The binder covered a long, largely hydrophobic stretch of a DUF1993 family protein from Pseudomonadota, a surface formed by several helices and edged by loops. The binder was a 74-residue minibinder whose first helix made most of the contacts.

Target sequence: MLTACLAPDMFPLATQIRFACVQAQEGVFRLRQEPFPASIGLMLDEGRNAAECPGTIADALSAIAATIAIVEGAAAEAPEIDPTTPIAHQLPQGMVFDLTAEQYVRDWALPQFYFHVMAAYAILRAQGVELGKADYVAHMFAYLRPGAPSSS

Starting binder sequence: LNLLERFVLIVLALFLQLFRLMEKLRKFDNDKNDGGDDGEEDREELEKYEEKFLQADASYERLRAALKKKSKKK

Predicted starting complex, target first:
């Protein structure tokens, strides 16, 4: 299951989980204007090698838990960042996107994070795990009107 | 909420749910694999993560509450 792919040229479940973790961590360090810790690179390498070395489900849970701890810590000490702050987002191939902090989150960090989480959900569903769209829209409950019925 | 807090709110919400989905995957896998000694070890591993899960859920609710305060401050 951890090596399952949606298509032969797409990353497996074990990679999608780790890449979602990497995107979440990069987002918080970029918005804090701090250098990426070495642990991000290590997790990225784990994701790249996961087709051959997927690890266990416990390893995937550990990656998620470690990322939650980092993201939670970043929120507790979150400095205010001006949404217009320039961010130069550099890709490995040498392309550079010049963004504001708001554009970085809206157009890169969140879409990349959603992409990998969605890919993981789709792989799990295709492998027969019982899940529905409600499992993917958990963040929307932050906007739930008090007392409104929860229906799918 | 500032920009970082809004990003973190979404990340925490989806990762808490992804954690639950991975627990379902483990349970699904155990049902296919006879569920022997792995059941007890899986329980201990899940208990280890339970504290982190509770802390993350509390952080999510704190950010959610702050979001509602900001909306009312108009």
């Amino acid at each position: 299951m951890l090596t399952a792919c949606l298509a032969p040229d797409m990353f497996p479940l074990a990679t999608q989980i780790r890449f979602a973790c990497v995107q979440a961590q990069e987002g918080v360090f970029r918005l804090r204007q701090e250098p990426f810790p070495a642990s991000i690179g290590l997790m990225l390498d784990e994701g790249r090698n996961a087709a051959e070395c997927p690890g266990t489900i416990a390893d995937a849970l550990s990656a998620i838990a470690a990322t939650i701890a980092i993201v939670e810590g970043a929120a507790a000490e979150a400095p205010e960042i001006d949404p217009t702050t320039p961010i130069a987002h550099q890709l490995p191939q040498g392309m550079v996107f010049d963004l504001t902090a708001e554009q970085y989150v809206r157009d890169w960090a969140l879409p990349q994070f959603y992409f990998h989480v969605m890919a993981a959900y789709a792989i799990l569903r295709a492998q027969g795990v019982e899940l529905g769209k409600a499992d993917y829209v958990a963040h929307m409950f932050a906007y739930l009107r008090p007392g409104a019925p929860s229906s799918s | 909420l500032n920009l970082l807090e809004r990003f973190v709110l979404i990340v925490l919400a989806l990762f808490l749910q992804l954690f639950r989905l991975m627990e379902k995957l483990r349970k699904f896998d155990n049902d296919k694999n006879d569920g022997g000694d792995d059941g007890e070890e899986d329980r201990e591993e899940l208990e280890k993560y339970e504290e982190k899960f509770l802390q993350a859920d509390a952080s999510y609710e704190r950010l959610r509450a702050a979001l509602k305060k900001k909306s009312k401050k108009k």

All structures and effects described here were computed, and none was measured by experiment. Each round altered the template, meaning the best design so far. Substituted residues always belong to the binder, and the residues they touch to the target.

## Round 1

Leu3→Glu/Met22→Gln/Leu67→Phe changed three hydrophobic contacts. Leu3 had packed against the target's Leu31, Ile81, Ala101, Glu102 and Val105, Met22 against Ile17 and Leu61, and Leu67 against Ala142 and Tyr143. Together the substitutions weakened predicted affinity. The variant could not be placed reliably, so its contacts were unknown, though polar groups at 3 and 22 probably suited their greasy surroundings poorly.

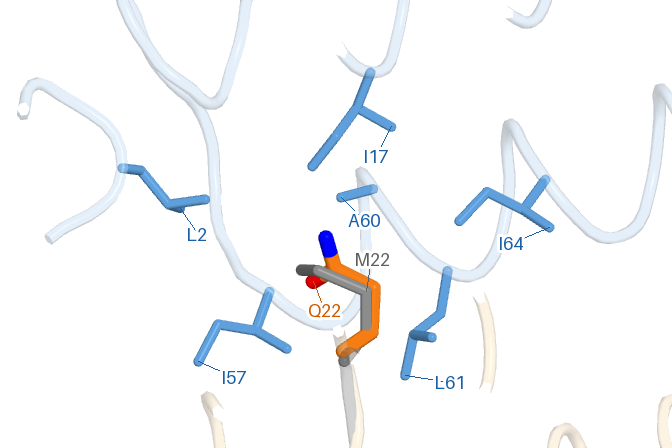
Met22→Gln near the target's Ile17, Leu61 and Ile64, with the old side chain gray, the new one orange and target residues blue. These views use one predicted model apiece and draw its polar contacts as dashes; the description keeps to bonds found in a majority of the models.

## Round 2

In Phe7→Ile/Leu18→Ile, the original ring had lain among the target's Ala24, Gly27, Val28, Leu31, Val105, Ala109 and Leu110, while Leu18 met Ile64 and Tyr121. The pair produced weaker modelled binding, with no trustworthy placement. Isoleucine may have been too small to fill the ring's pocket.

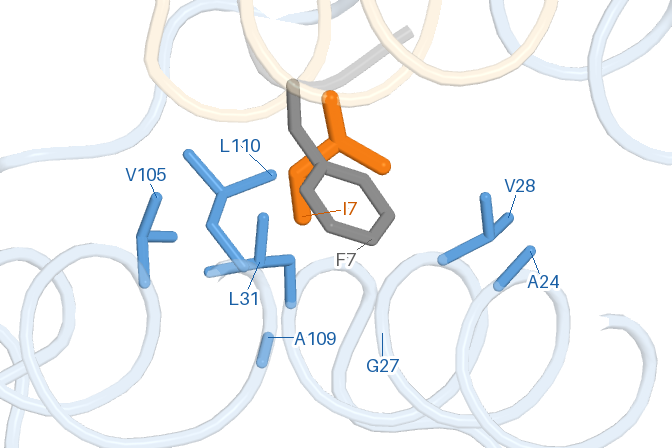
Phe7→Ile among the target's Ala24, Val28, Leu31 and Leu110.

## Round 3

Leu21→Met/Ser59→Asn replaced a leucine resting on the target's Tyr121 and Leu131 and a serine hydrogen-bonded to Glu72. This binder was predicted to outbind the template and took its place. Both new residues kept the same partners, so the local contacts did not explain the gain. Elsewhere, the binder's Phe28 reached the target's Gly128 and Val129.

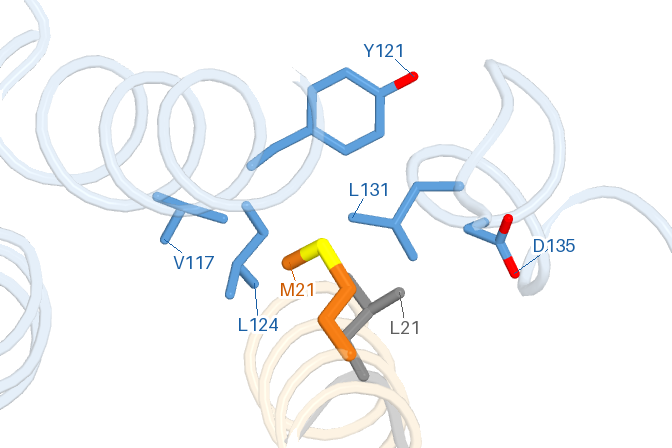
Leu21→Met beside the target's Tyr121, Leu131 and Asp135.

## Round 4

Leu14→Ile/Phe15→Tyr/Glu23→Asp altered the middle of the first helix. Leu14 had touched the target's Phe113, Tyr114 and Tyr136, Phe15 sat among Cys21, Ala24, Thr67, Ile68 and Phe113, and Glu23 grazed Leu61. Predicted binding was diminished. Ile14 traded Tyr136 for Val117, Asp23 had no lasting contact, and Tyr15 hydrogen-bonded to the backbone of Ala20 and Cys21. Burying a hydroxyl may have cost more than those bonds repaid.

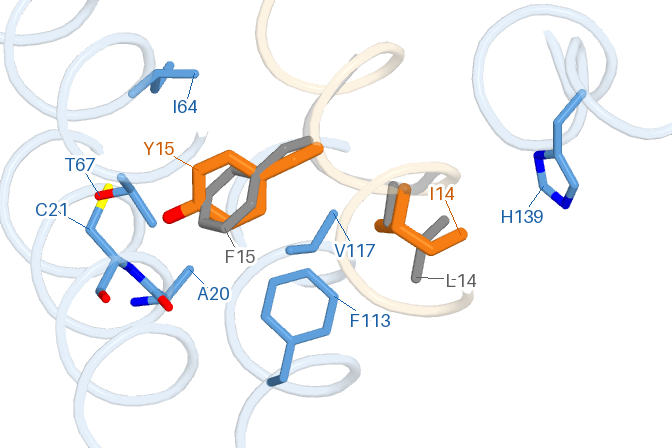
Phe15→Tyr and Leu14→Ile near the target's Ala20, Cys21, Phe113 and Val117.

## Round 5

Phe7→Val/Lys24→His changed the ring between the target's Ala24 and Leu110, and a lysine that bonded to Glu130's backbone and formed a salt bridge with Asp135. The variant was computed to bind less tightly than the template. Val7 reached only Leu31 and Val105, while His24 touched Leu131 and made a plain hydrogen bond to Asp135. Either the underfilled pocket or the lost charge pair could have been responsible.

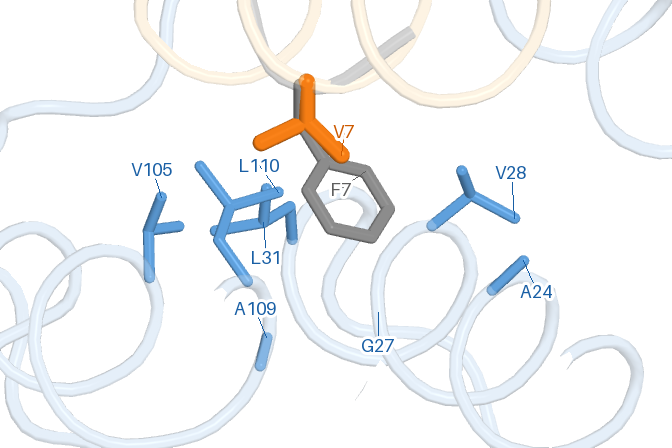
Phe7→Val among the target's Val28, Leu31, Val105 and Leu110.

## Round 6

Leu4→Phe/Gln17→Asn/Arg26→Leu spanned the first helix, where Leu4 had touched the target's Val28 and Leu31, Gln17 touched Ala138, and Arg26 touched Ile57. The set improved predicted affinity and became the template. Phe4 spread across Leu31, Arg32, Ala74, Ala78 and Pro79, Asn17 hydrogen-bonded to His139 and Tyr136's backbone, and Leu26 stayed on Ile57. Broader packing and new polar bonds were both plausible contributors.

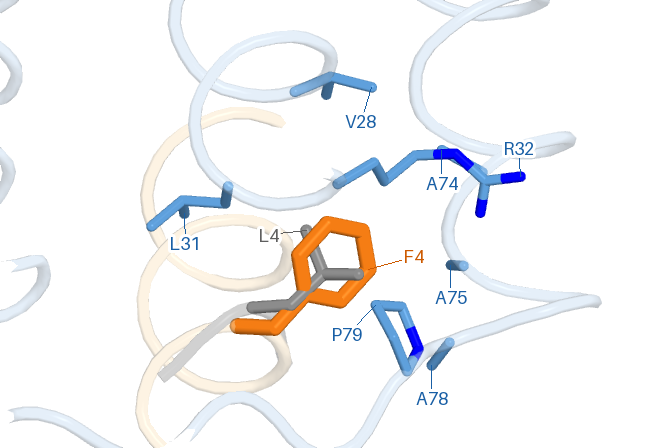
Leu4→Phe beside the target's Leu31, Arg32, Ala78 and Pro79.

## Round 7

Phe15→Leu, made alone, replaced a ring touching the target's Ala20, Cys21, Ala24, Thr67, Ile68 and Phe113. It produced tighter modelled binding and was carried forward. Leu15 gave up Ala20, Cys21 and Ala24 but added Ile64, and the binder's Leu16 and Met22 gained Ile68 and Ile64, respectively. A smaller side chain probably let the helix settle better, which also fitted the result with tyrosine.

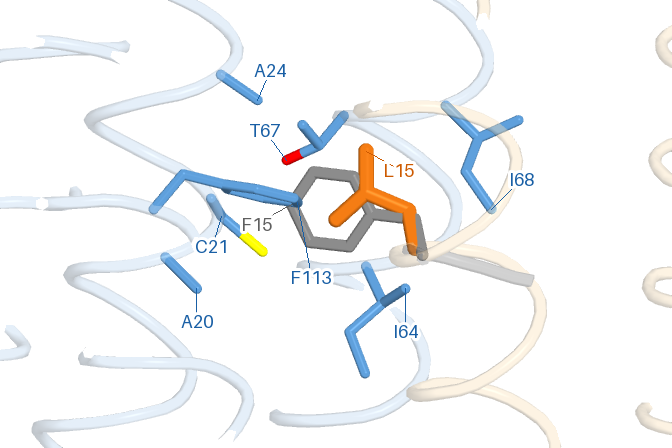
Phe15→Leu among the target's Ile64, Thr67, Ile68 and Phe113.

## Round 8

In Leu14→Thr/Glu47→Ala, the leucine had packed against the target's Phe113, Tyr114 and Tyr136, while the glutamate had no regular partner. This binder roughly matched the template in predicted affinity and was not adopted. Thr14 touched Phe113 and Val117, and Ala47 stayed clear of the target. Position 14 apparently tolerated a smaller residue.

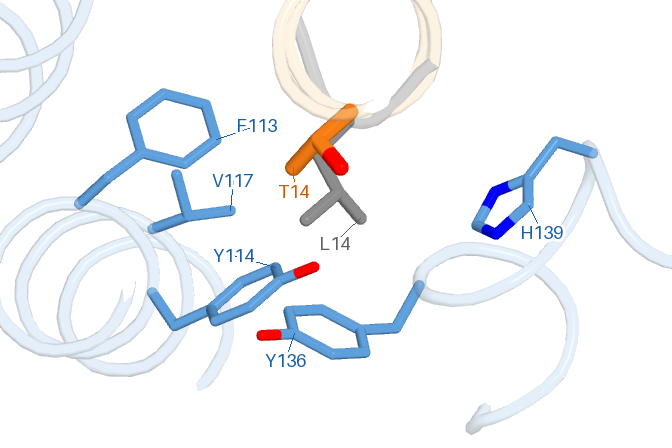
Leu14→Thr near the target's Phe113, Tyr114 and Val117.

## Round 9

Phe7→Tyr/Leu12→Trp/Arg64→Tyr introduced aromatics throughout. Phe7 had occupied its pocket by the target's Val28 and Leu110, Leu12 lay on Ile68, Val71 and Glu72, and Arg64 brushed Ala142 and Tyr143. Computed binding was diminished, and the template stood. Tyr7 hydrogen-bonded to the backbone of Gln23 and Ala24, Trp12 added Ala75, and Tyr64 only skimmed Tyr143. A buried hydroxyl or excess bulk may have outweighed the added contacts.

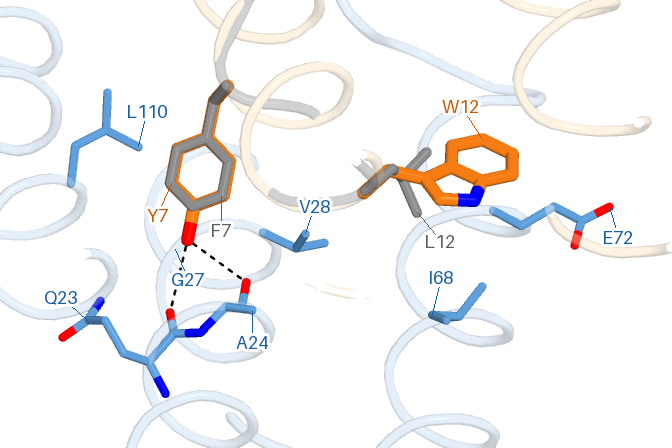
Phe7→Tyr and Leu12→Trp near the target's Gln23, Ala24, Ile68 and Glu72.

## Round 10

Val8→Asn/Met22→Phe replaced a valine on the target's Val71 and a methionine among Ile17, Leu61, Ile64 and Leu124. The variant was expected to bind less tightly than the template. Asn8 bonded to Val71's backbone and touched Ala75. Phe22 added Ile57 and Ala60, but the binder's Leu15 and Leu16 lost Ile64 and Ile68, suggesting that the rigid ring propped the helix away.

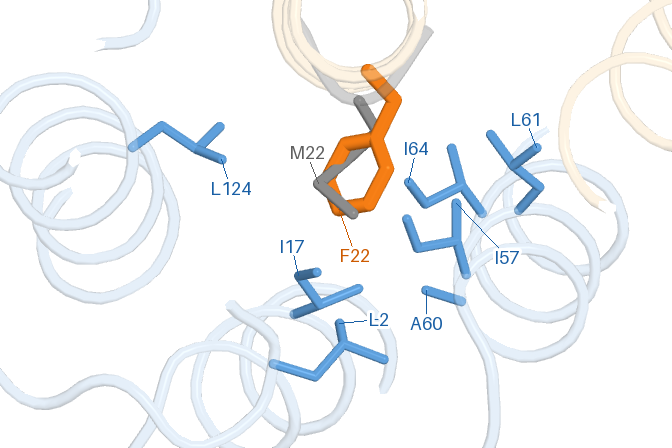
Met22→Phe among the target's Ile17, Ile57, Leu61 and Ile64.

## Round 11

In Glu23→Leu/Leu25→Ile, the glutamate had hardly reached the target's Leu61, while the leucine met Met1, Ile57, Leu124 and Val129. The pair left predicted affinity about as it was and was set aside. Leu23 settled onto Leu61 and Ile25 lost Val129, so small gains and losses may have cancelled.

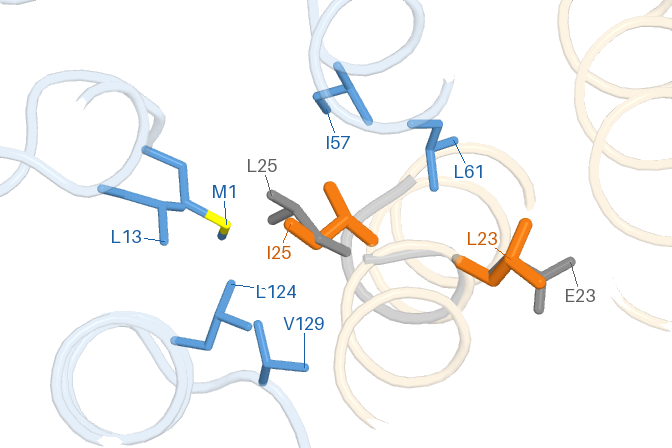
Leu25→Ile and Glu23→Leu near the target's Ile57, Leu61, Leu124 and Val129.

## Round 12

Val8→Glu/Leu25→Phe again changed the valine on the target's Val71 and the leucine between Met1 and Val129. The result was weaker modelled binding. Glu8 lay on Val71 and Ala75 without a charge partner. Phe25 additionally reached Leu2 and Leu13, yet binder residues 12, 15 and 16 lost contacts with Ile64 or Ile68. An unpaired charge, crowding, or both could explain the decline.

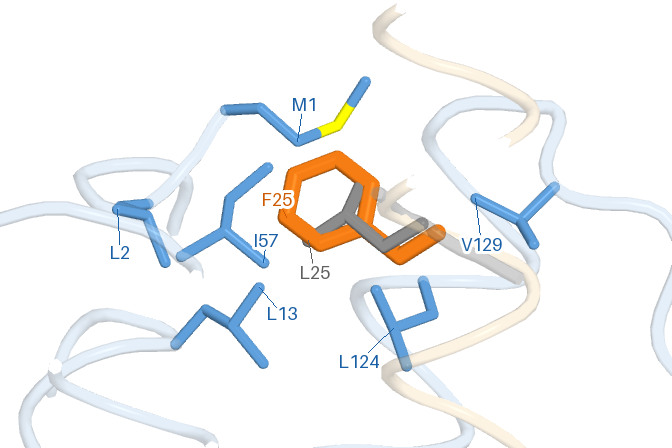
Leu25→Phe among the target's Met1, Leu2, Leu13 and Leu124.

## Round 13

Phe4→Trp/Phe19→Leu exchanged one ring lying across the target's Leu31, Arg32, Ala74, Ala78 and Pro79, and another on Leu61 and Ile64. This binder was predicted to underperform the template. Trp4 added Val28 and Ala75, and Leu19 kept its partners, while the binder's Leu15 lost Ile64 and Met22 lost Leu61. Packing may have loosened around position 19.

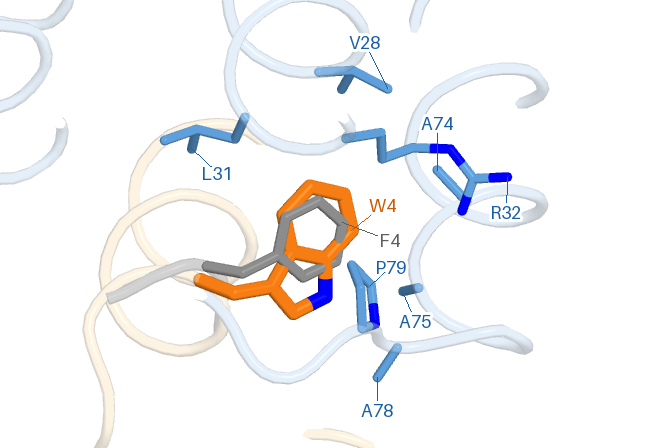
Phe4→Trp near the target's Val28, Arg32, Ala75 and Pro79.

## Round 14

Ala13→Asn/Arg64→Glu changed an alanine against the target's His139 and an arginine lightly touching Ala142 and Tyr143. Predicted binding was sharply diminished, and no dependable arrangement of the complex emerged. Crowding at His139 or the charge reversal might have mattered, but neither could be confirmed.

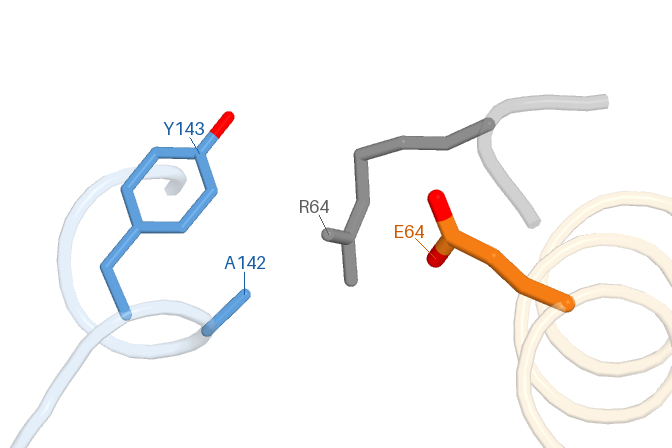
Arg64→Glu, overlaid on the earlier design's pose, near the target's Ala142 and Tyr143.

## Round 15

In Asn17→Lys/Phe19→Ile/Lys24→Arg, the asparagine had bonded to the target's Tyr136 backbone and His139, the ring covered Leu61 and Ile64, and the lysine paired with Asp135. The variant was computed to bind far less tightly than the template. Lys17 and Arg24 preserved those polar links, while Ile19 lost Leu61. Poorer packing at 19 may have contributed, but the contacts did not account for so large a drop.

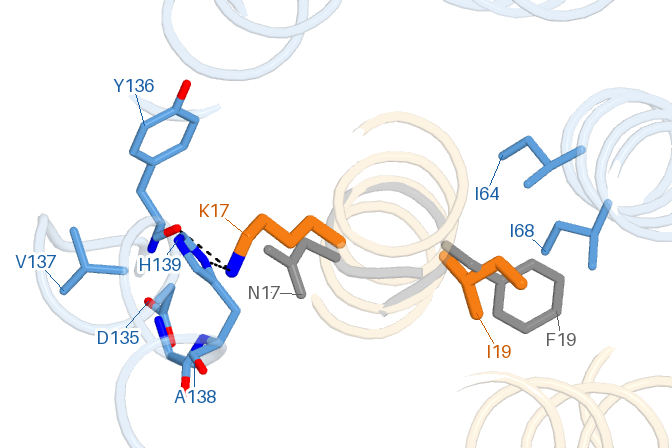
Asn17→Lys and Phe19→Ile near the target's Ile64, Tyr136 and His139.

## Round 16

Met21→Ile/Ala56→Lys replaced a methionine touching the target's Tyr121, Leu131 and Asp135 and an alanine just short of firm contact with Ile68 and Glu72. The pair greatly weakened predicted affinity. Ile21 lost Tyr121, and Lys56 found no steady partner. Isoleucine, branched close to the backbone, probably lacked the reach of leucine or methionine, although the lysine may also have hurt.

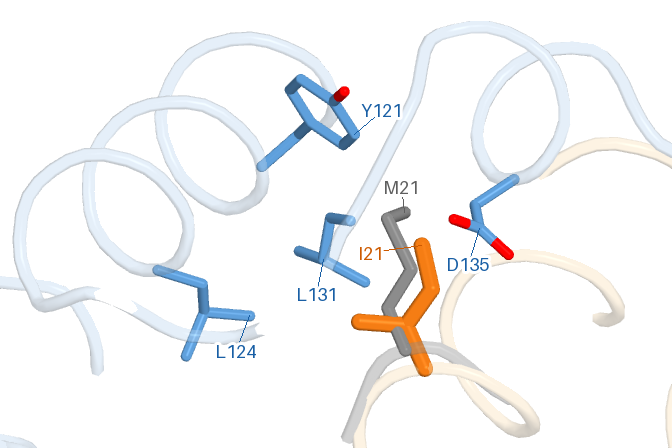
Met21→Ile beside the target's Tyr121, Leu131 and Asp135.

## Round 17

Val11→Ile/Leu25→Ala enlarged a residue on the target's Ala24, Val71 and Phe113 and trimmed one on Met1, Ile57, Leu124 and Val129. It produced tighter modelled binding and became the template. Ile11 additionally reached Leu110, while Ala25 only brushed the former partners. The extra carbon at 11 may have filled a gap, and the variants at 25 together suggested that bulk there was unnecessary.

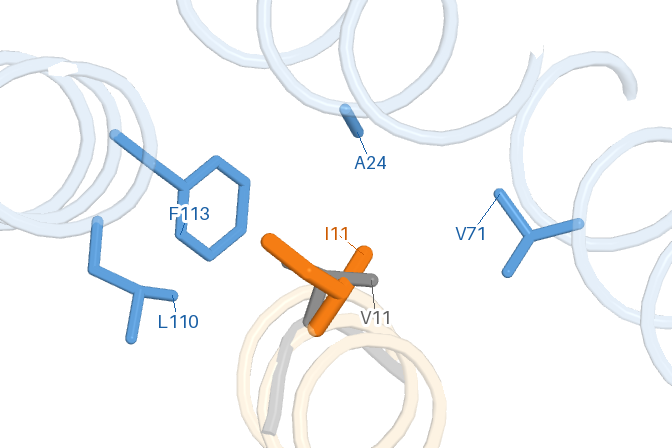
Val11→Ile among the target's Ala24, Val71, Leu110 and Phe113.

## Round 18

Asn2→Thr/Val8→Ile changed a loop residue grazing the target's Pro79 and Glu80 and a valine on Val71 and Ala75. This binder about equalled the template in predicted affinity and was not kept. Thr2 made no lasting contact and Ile8 touched only Val71, so the added size apparently brought nothing.

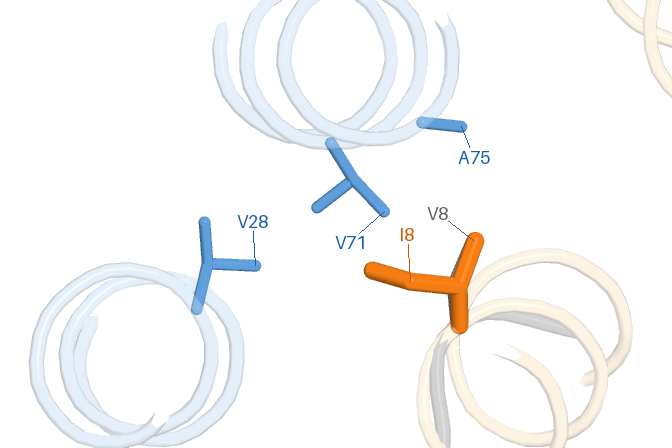
Val8→Ile near the target's Val28, Val71 and Ala75.

## What the target favored

The best design came from round 17 and carried Leu4→Phe/Val11→Ile/Phe15→Leu/Gln17→Asn/Leu21→Met/Leu25→Ala/Arg26→Leu/Ser59→Asn. It had a confidently modelled interface and was predicted to bind far better than the starting binder.

Final binder sequence: LNLFERFVLIILALLLNLFRMMEKALKFDNDKNDGGDDGEEDREELEKYEEKFLQADANYERLRAALKKKSKKK

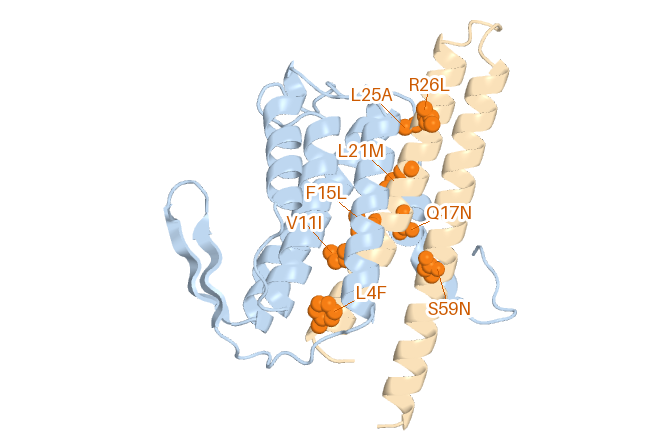
The final complex, with the target pale blue, the binder pale orange and the side chains that differ from the start as orange spheres.

The predictions favored a first helix with a closely fitted hydrophobic face. On the binder, that meant phenylalanine at 4, 7 and 19, medium aliphatic residues at 11 and 15, flexible methionine at 21 and 22, and valine or isoleucine at 8, while alanine sufficed at 25. At the polar edge, they favored Asn17 against the target's Tyr136 and His139, and Lys24 paired with the target's Asp135. Only leucine at 15 was tested alone, so the other preferences were inferred from combinations.

The predictions argued against shrinking binder positions 7 or 19, burying tyrosine at 7 or 15, placing polar groups at 3, 8 or 22, using isoleucine at 21, and adding rings at 22 or 25. Fit along the whole helix appeared to matter more than extra contacts at any one position.